# Reshaping an antibody against a Hoeflea LacI family regulator

The target is a LacI family transcriptional regulator from Hoeflea, possibly just one domain of it.

Target sequence: MVSWLELLRAEVAKANVTQVADAIGYARTSVSLALNGKYCGSTDNLAAAVLRTYSDRVACPFLGSPLTRTDCEDYRRQAIPQSNAQALRHWRACRSCVHNLAGSPSAGGPKDA

Starting antibody Fv: VH: QVQLVQSGAEVKKPGASVKVSCKASGYFITDYALHWVRQAPGQGLEWIGKIFPLFDETHFNQKFEDRATLTVDRSTSTVYMELSSLRSEDTAVYYCAKNKSLSLDYWGQGTTVTVSS VL: DIQMTQSPSSLSASVGDRVTITCRTSGNIDYGIAWYQQKPGKAPKLLIYNTDELADAVPSRFSGSGSGTDYTLTISSLQPEDFATYYCQHSDLYSWTFGGGTKVEIK

Backbone model:
């Protein structure tokens, strides 16, 4: 797993320092100082905020890309797609996916279809 | 514009290791898995494995699991494939390729690795 | 693992011919296949994904179809730039497998 600082750098590169600072609840200058190795004091709270905001993702084997846990759940919980072949294949993939946790009927594999 | 640029050709002796780089531009490497595929002279395509650069999460063709290593340097947008304990049958062109769903939409130019005694 | 058998392994054709290449899987696959074109000395190029969807900038003379264990790539009117080797590919999400290839040669 990436470190919190690597994760912070990746997200800033996709957006900007201001947007990421807003998302994690920190001042832009605090984020900038952390990226440049100049943050004063402990980074524990900043690291926790970065991890809380961005580390709740899974590697989706169907899409070949990261999803937030919320998006992954949305794909798993949707009704069977009726007119989109790729959506149907994604829905089927979620039935047996390693990210579909055991113990819930709505989270089950192909038997839920 | 998505580009995958690979390191240059390598000549190795049996038992050595080779490390091939793949530098991505035109997209964020943390957004997609990156695959490695090889092609021996006159032969077809053979999947080696993939890495999810955001997670450092790797998956391999069982044939290569003991010898292949995939790593990423996110600061340079570069993925590395290392293959150890080289044999003459490892002589091939090695490609990196970007994941798009269950397909590979952009490919590097290839890196020729020659293993000879 | 699912095995992929392409046929024919090679064919000769003329410009303007309709060409059909088949890919047969050793068992039913759930997630469709992709097709790639490779010219000598070049990397493969994605043509078709999700069984029948054209990749960006791929001419409409290419089409894909199939289900279960039988899949086809069709070139409706062969052009000079289409002489190449074609590969099918599938994934069960974790394992990725290519067919053996079909070489399309000028007659």
């Amino acid at each position: 797993m990436v470190s919190w600082l690597e994760l912070l750098r990746a997200e800033v590169a996709k957006a900007n320092v201001t947007q990421v600072a807003d998302a994690i609840g920190y001042a832009r200058t605090s984020v900038s100082l952390a990226l440049n190795g100049k943050y004063c004091g402990s980074t524990d709270n900043l690291a926790a905020a970065v991890l809380r905001t961005y580390s709740d993702r899974v590697a989706c084997p169907f899409l070949g890309s990261p999803l937030t846990r919320t998006d992954c759940e949305d794909y798993r919980r949707q009704a069977i797609p009726q007119s989109n072949a790729q959506a149907l294949r994604h829905w089927r993939a979620c039935r047996s996916c390693v990210h579909n946790l055991a113990g819930s009927p709505s989270a089950g594999g192909p038997k839920d279809a | 514009q998505v580009q995958l640029v690979q390191s240059g050709a390598e000549v190795k002796k049996p038992g050595a290791s080779v490390k091939v780089s793949c530098k991505a531009s035109g997209y964020f490497i943390t957004d997609y898995a990156l695959h490695w595929v090889r092609q021996a002279p006159g032969q077809g395509l053979e999947w080696i494995g993939k890495i999810f650069p955001l997670f450092d999460e790797t998956h391999f063709n069982q044939k290569f699991e003991d010898r292949a290593t995939l790593t990423v340097d996110r600061s340079t947008s570069t993925v590395y494939m290392e293959l150890s304990s080289l044999r003459s049958e490892d002589t091939a062109v090695y490609y990196c390729a970007k994941n798009k769903s269950l397909s590979l939409d952009y490919w590097g130019q290839g890196t020729t690795v020659t293993v000879s005694s | 693992d699912i095995q992929m058998t392409q046929s024919p392994s090679s064919l000769s054709a003329s410009v303007g011919d309709r060409v059909t290449i088949t890919c047969r899987t050793s068992g039913n696959i759930d997630y469709g296949i992709a097709w790639y074109q490779q010219k000598p000395g070049k990397a493969p190029k994605l043509l078709i994904y999700n069984t029948d969807e054209l990749a960006d900038a791929v001419p409409s003379r290419f089409s894909g179809s199939g289900s279960g264990t039988d899949y086809t790539l069709t070139i409706s009117s062969l052009q000079p730039e289409d002489f190449a080797t074609y590969y099918c590919q599938h994934s069960d999400l974790y394992s990725w497998t290519f067919g053996g290839g079909t070489k399309v040669e000028i007659k």

All structures and binding outcomes here are computed predictions, with nothing measured in the lab.

## The heavy-chain loops and their light-chain neighbors

The first mutant pairs H:D31→N with H:A33→G in CDR-H1. (H: and L: mark the antibody's heavy and light chains, each numbered sequentially; target residues have no prefix.) H:D31 forms a salt bridge with K14, and H:A33 shares a backbone hydrogen bond with G64. The modelled interaction gets weaker. Glycine keeps that bond, but the neutral asparagine only grazes G64–P66, and the pose shifts. Losing the charge pair may contribute.

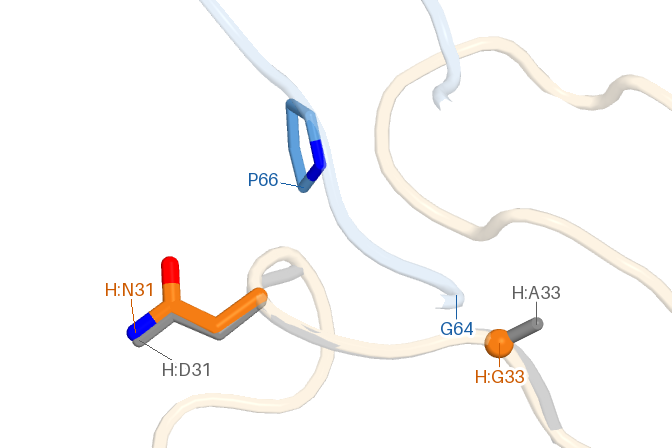
H:D31→N and H:A33→G near G64 and P66, with old side chains in gray (overlaid on the new pose), new ones in orange and target residues in blue. Each close-up shows one of several predicted models, with close polar atoms joined by dashes; the description keeps to bonds found in a majority of the models.

Next come H:L102→Y and L:L93→R, in the CDR3 loops. Both leucines rest on F62, and L:L93 also touches P61 and A93. The modelled interaction becomes far weaker, and no reliable pose emerges. This nonpolar patch may not accommodate larger, more polar groups.

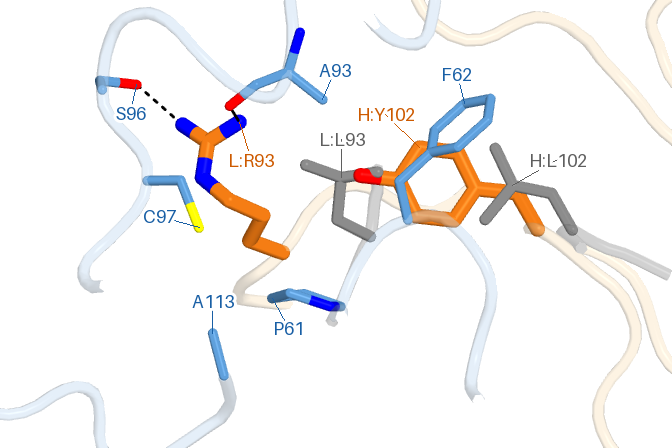
L:L93→R and H:L102→Y around P61, F62 and A93.

H:P53→Q, H:S101→K, H:L102→F and L:Y31→E arrive together. The proline has no stable contact, the serine's backbone bonds to L63, the leucine meets F62, and the tyrosine lies against R92 and A93. Predicted binding weakens. H:K101 and H:F102 both reach F62, but the glutamate only brushes R89, and the shifted pose loses its hold on K14. No single substitution can be blamed.

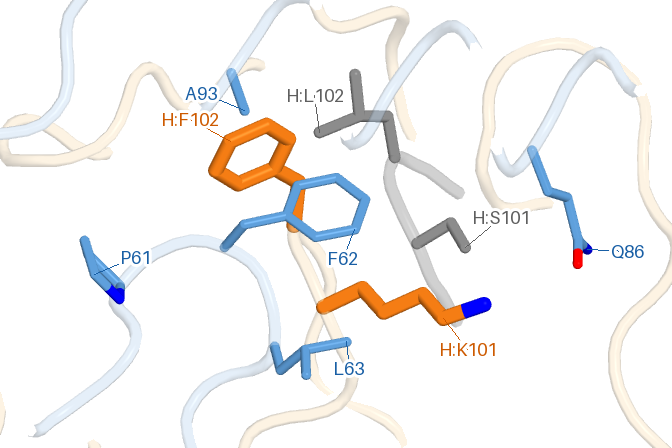
H:S101→K and H:L102→F beside F62, L63 and Q86.

Another mutant combines H:F52→M, L:Y49→M, L:N50→F and L:E53→S. H:F52 covers A59, G64 and S65, while L:N50 hydrogen-bonds to Q86 and R89. L:E53 skims Q86, and framework residue L:Y49 has no lasting contact. The result is a weaker modelled interaction. H:M52 keeps the same partners, but L:F50 trades the Q86 bond for packing. That trade, or another shift away from K14, could explain the decline.

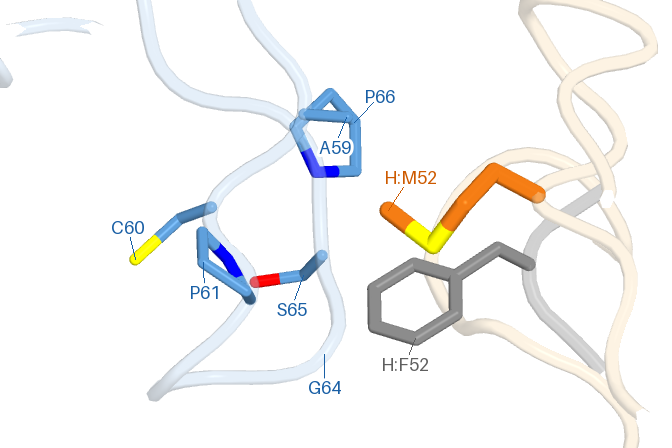
H:F52→M next to A59, G64, S65 and P66.

H:L54→K and H:S101→K replace a CDR-H2 leucine resting on P66 and the serine bonded to L63. The modelled interaction weakens. The lysines reach R57 and Q86 respectively, while framework residue H:R74 loses V2 and its salt bridge with E6. Positive charge beside R57 is plausibly unfavorable.

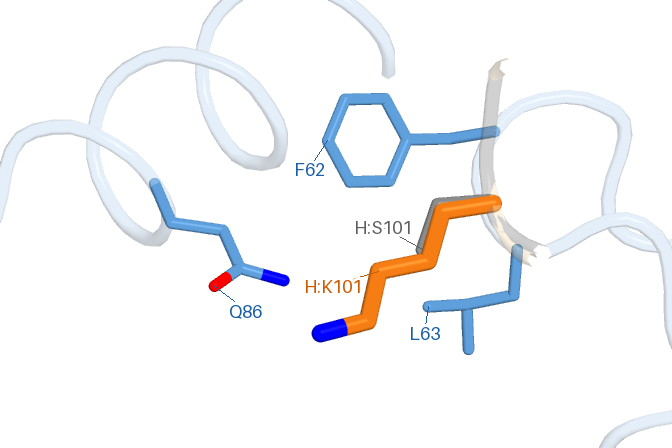
H:S101→K near F62, L63 and Q86.

H:F28→Q and H:F55→V remove two aromatic rings, one against A13 and K14, the other across R57–A59 and P66. Predicted strength stays about the same. The glutamine finds no steady partner, the valine hardly touches the target, and light-chain hydrogen bonds to R89 disappear. The contacts don't explain why this costs so little.

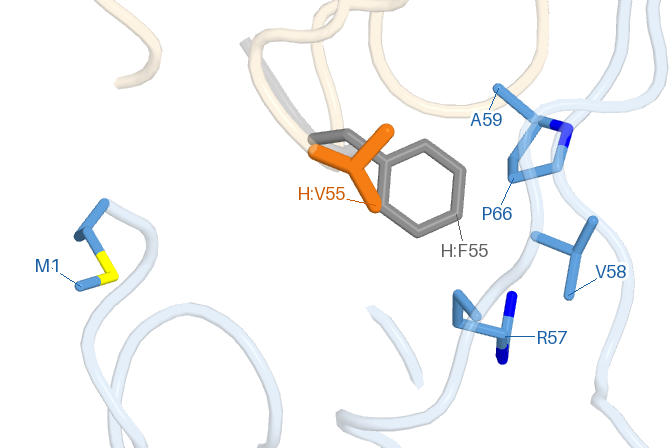
H:F55→V facing R57, V58, A59 and P66.

With H:F28→K and L:L93→W, the ring on A13 and K14 changes alongside the leucine on P61, F62 and A93. The modelled interaction is weaker. The lysine makes no lasting contact, and the salt bridges to K14 and E6 vanish. Tryptophan reaches S96 and C97 but leaves F62, perhaps too bulky for the leucine's place.

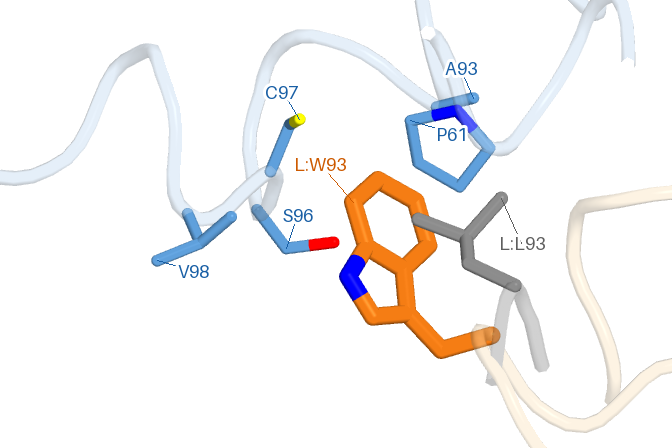
L:L93→W among P61, A93, S96 and C97, with the old binder overlaid on the new pose.

## Around F62, L63 and R89

H:S101→I and L:N50→Q alter the serine bonded to L63 and the asparagine bonded to Q86 and R89. The modelled interaction gets stronger, and this mutant becomes the parent sequence. Isoleucine gives up the backbone bond but packs against F62 and L63, a natural match for a hydrophobic side chain. The longer glutamine swaps the Q86 bond for further hydrogen bonding to R89, which L:Y31 now also touches. Either substitution, or both, could be responsible.

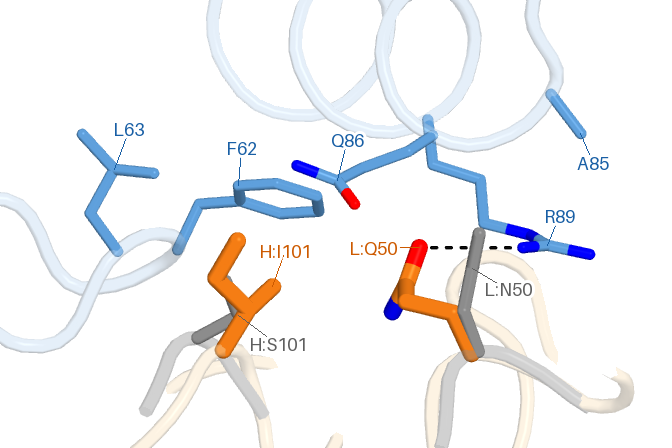
L:N50→Q and H:S101→I with F62, L63, Q86 and R89.

## CDR-H2 and the surrounding contacts

The next mutant carries H:F28→T, H:Y32→H, H:F52→L and H:D56→L. The old rings touch A13 and K14, S65, and A59, G64 and S65, respectively; the aspartate bonds to the backbone of M1. Again the modelled interaction strengthens, so all four substitutions join the parent sequence.

H:T28 has no steady contact, H:H32 only skims G64 and S65, and H:L52 keeps A59. Meanwhile H:L56 settles against D44, N45 and A48, H:F55 gains L51, and H:D31 makes a backbone hydrogen bond with S65. A more hydrophobic CDR-H2 engaging the target's helix is a plausible, though unisolated, cause.

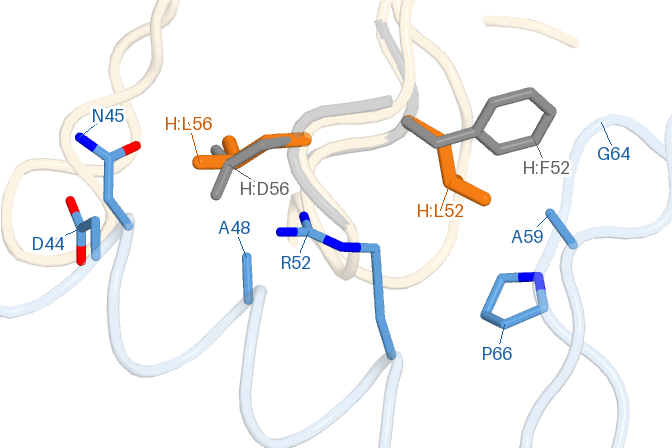
H:F52→L and H:D56→L near D44, N45, A48 and A59, with the old binder overlaid on the new pose.

H:L54→D and H:I101→L change a leucine now touching L51, R57 and P66, and the isoleucine on F62 and L63. Predicted binding gets weaker. The aspartate contacts only A59, forming no salt bridge with R57, and neighboring H:F55 loses L51 and R52. H:L101 keeps L63 and reaches Q86 but misses F62. Poorer hydrophobic packing at either site could account for this.

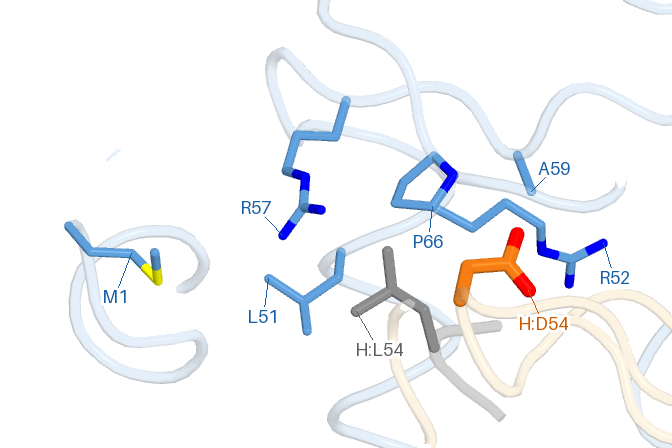
H:L54→D near L51, R57, A59 and P66.

H:D31→N returns, this time with L:Y49→D. H:D31 is bonded to S65, and the tyrosine just brushes Q86. The modelled interaction comes out weaker. H:N31 only grazes G64–P66 and L:D49 has no stable partner. Hydrogen bonds from H:N99 to L63 and L:T51 to R89 also go, suggesting a disturbance beyond the substituted sites.

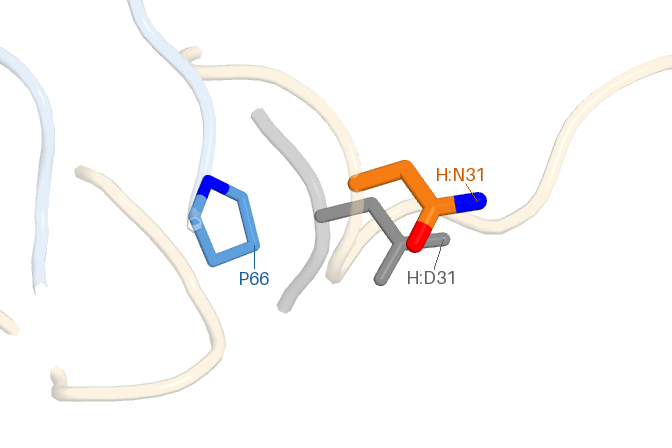
H:D31→N beside P66.

## The light chain and the R89–A93 helix

L:G32→Y and L:Q50→W put large rings in place of a glycine that skims R89 and the glutamine engaging Q86 and R89. The modelled interaction weakens. Both rings pack against F62 and R89, and the tyrosine bonds to the helix backbone, but the heavy chain loses hydrogen bonds to S65 and L63. Added bulk on one side may unseat the other.

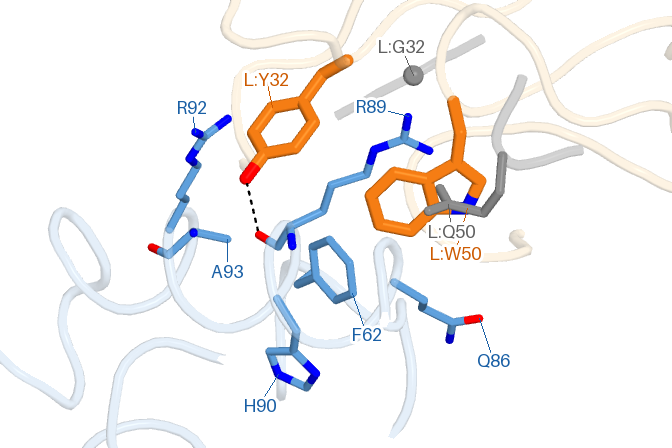
L:Q50→W and L:G32→Y around F62, Q86, R89 and A93.

H:L102→R and L:L93→F revisit the leucines flanking F62. Predicted strength falls sharply. Arginine still touches F62, but phenylalanine leaves it and reaches C97, while L:Q50 and L:T51 lose hydrogen bonds to R89. As before, larger side chains seem to fit this spot poorly.

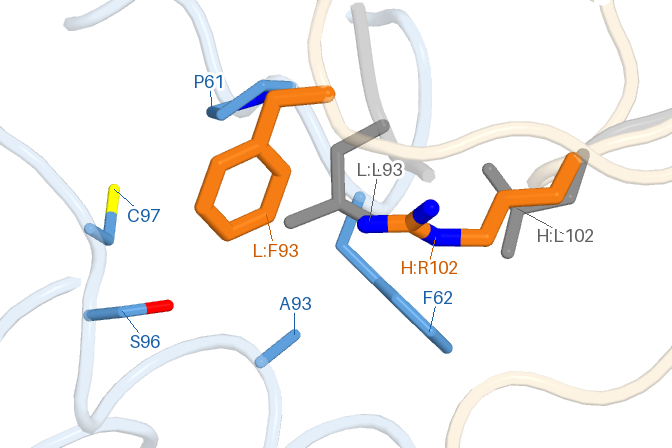
L:L93→F and H:L102→R near P61, F62, A93 and C97.

In CDR-L1, L:D30→L and L:Y31→D replace an aspartate that brushes R89 and R92 and a tyrosine spanning F62, R89, R92 and A93. The modelled interaction gets weaker. The leucine only skims R92, and the new aspartate finds no steady contact despite the nearby arginines. As with glutamate earlier, negative charge appears a poor replacement for the ring's packing.

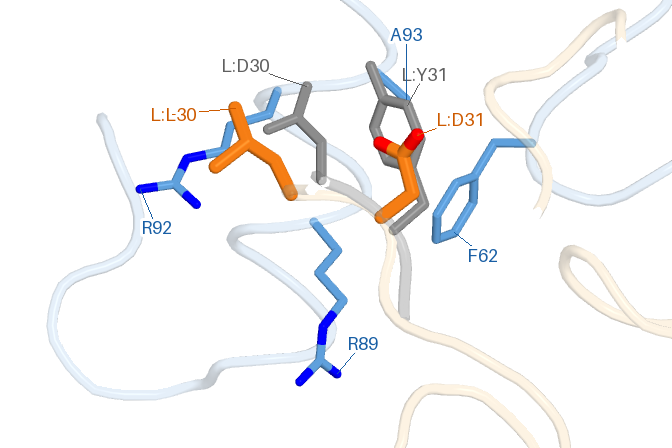
L:Y31→D and L:D30→L facing F62, R89, R92 and A93.

## CDR-H2 together with the CDR3 loops

H:L56→P and H:N99→A remove the leucine on D44, N45 and A48 and the asparagine bonded to L63's backbone. A much weaker modelled interaction follows. Proline only grazes A48, alanine only grazes G64, and H:F55 loses R52. Both replacements offer less surface, and proline may also distort the loop.

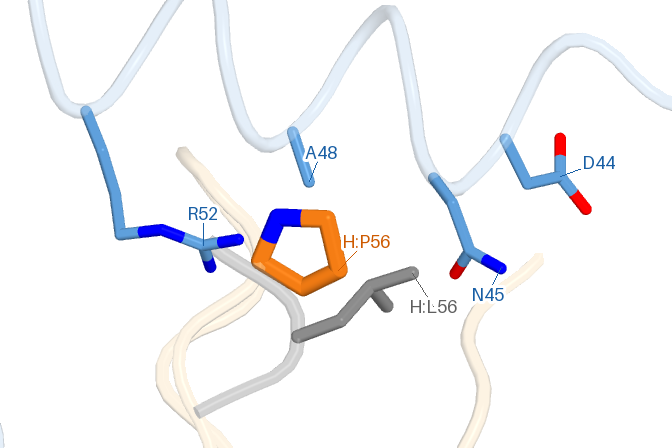
H:L56→P near D44, N45, A48 and R52.

H:L54→M and H:N99→V change the leucine on L51, R57 and P66 and that same asparagine. Here the modelled interaction grows stronger, giving a new parent sequence. Flexible methionine keeps the leucine's partners and adds M1. Valine packs on G64, so the asparagine's hydrogen bond is apparently dispensable. H:A33 gains packing on G64, H:L52 reaches P66, and H:R74 bonds to D44's backbone, suggesting a snugger fit overall.

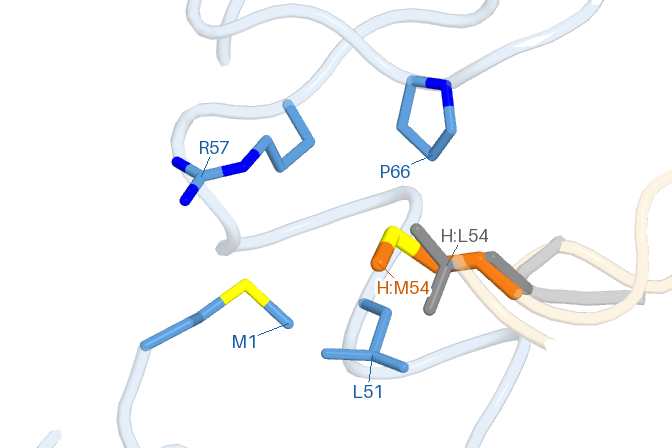
H:L54→M among M1, L51, R57 and P66.

H:F55→P, H:L102→I, L:Y31→W and L:L93→Q are tried together. H:F55 spans L51, R52 and R57–A59, and the other three all touch F62. The modelled interaction is far weaker, with no trustworthy pose. Disturbing both hydrophobic patches at once may be too much.

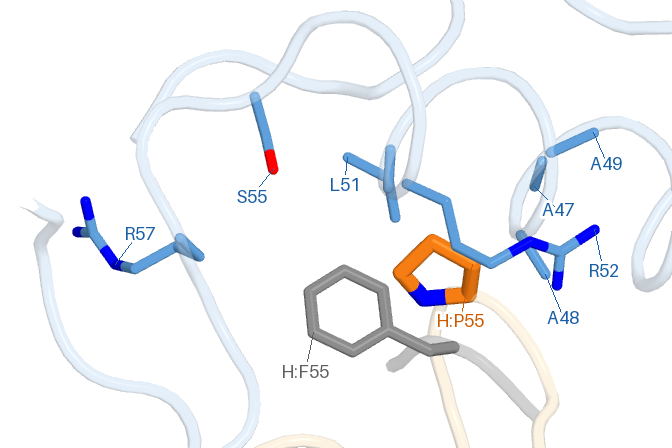
H:F55→P near L51, R52 and R57, with the mutant overlaid on the parent's pose.

H:E57→Y and H:L102→I replace a glutamate that skims A59 and the leucine on F62. Predicted binding weakens greatly, again without a dependable pose, so there are no contacts to explain it. Isoleucine's different branching may matter, but so may the tyrosine.

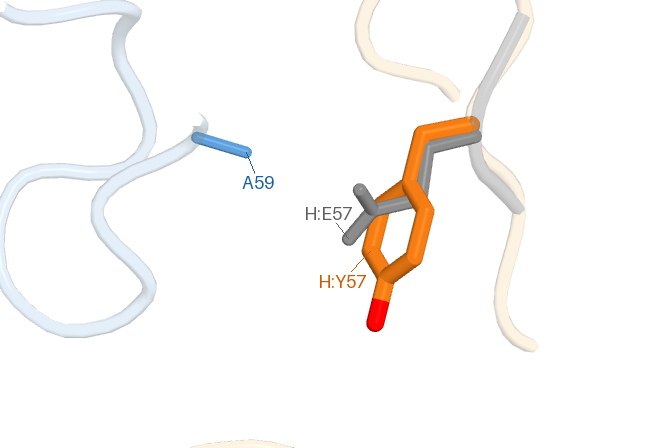
H:E57→Y beside A59, with the mutant overlaid on the parent's pose.

## What this target wants

The best design is the parent sequence that acquired H:L54→M and H:N99→V. It also carries H:F28→T, H:Y32→H, H:F52→L, H:D56→L, H:S101→I and L:N50→Q. Its modelled interaction is far stronger than the starting antibody's, and its interface is confidently predicted.

Final sequence: VH: QVQLVQSGAEVKKPGASVKVSCKASGYTITDHALHWVRQAPGQGLEWIGKILPMFLETHFNQKFEDRATLTVDRSTSTVYMELSSLRSEDTAVYYCAKVKILSLDYWGQGTTVTVSS VL: DIQMTQSPSSLSASVGDRVTITCRTSGNIDYGIAWYQQKPGKAPKLLIYQTDELADAVPSRFSGSGSGTDYTLTISSLQPEDFATYYCQHSDLYSWTFGGGTKVEIK

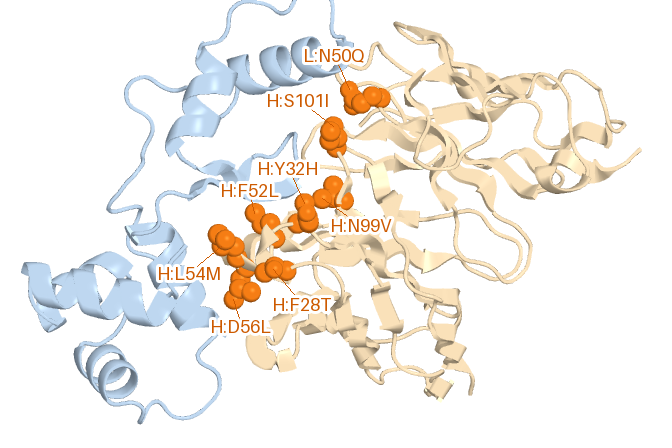
The final complex, with the target in pale blue, the binder in pale orange and side chains that differ from the start as orange spheres.

The predictions favor surrounding P61, F62 and L63 with medium-sized hydrophobic side chains: H:I101, H:L102 and L:L93, backed by the ring of L:Y31. Every mutant replacing one of these four fares worse, though always alongside other changes.

They also favor a hydrophobic CDR-H2, with H:L52, H:M54, H:F55 and H:L56 spread over N45, A48, L51, R57–A59 and P66. Compact H:A33 and H:V99 suit G64. Polar contacts complete the interface: H:D31 and H:H32 with S65, L:Q50 and L:T51 with R89, and H:R74 with D44. The original packing of H:F28 on A13 and K14 appears expendable.

The modelled results argue against charge at H:54, lysine at H:101, acids at L:31, prolines at H:55 or H:56, and bulky rings at L:50 or L:93. Since substitutions always came in groups, these preferences remain inferences.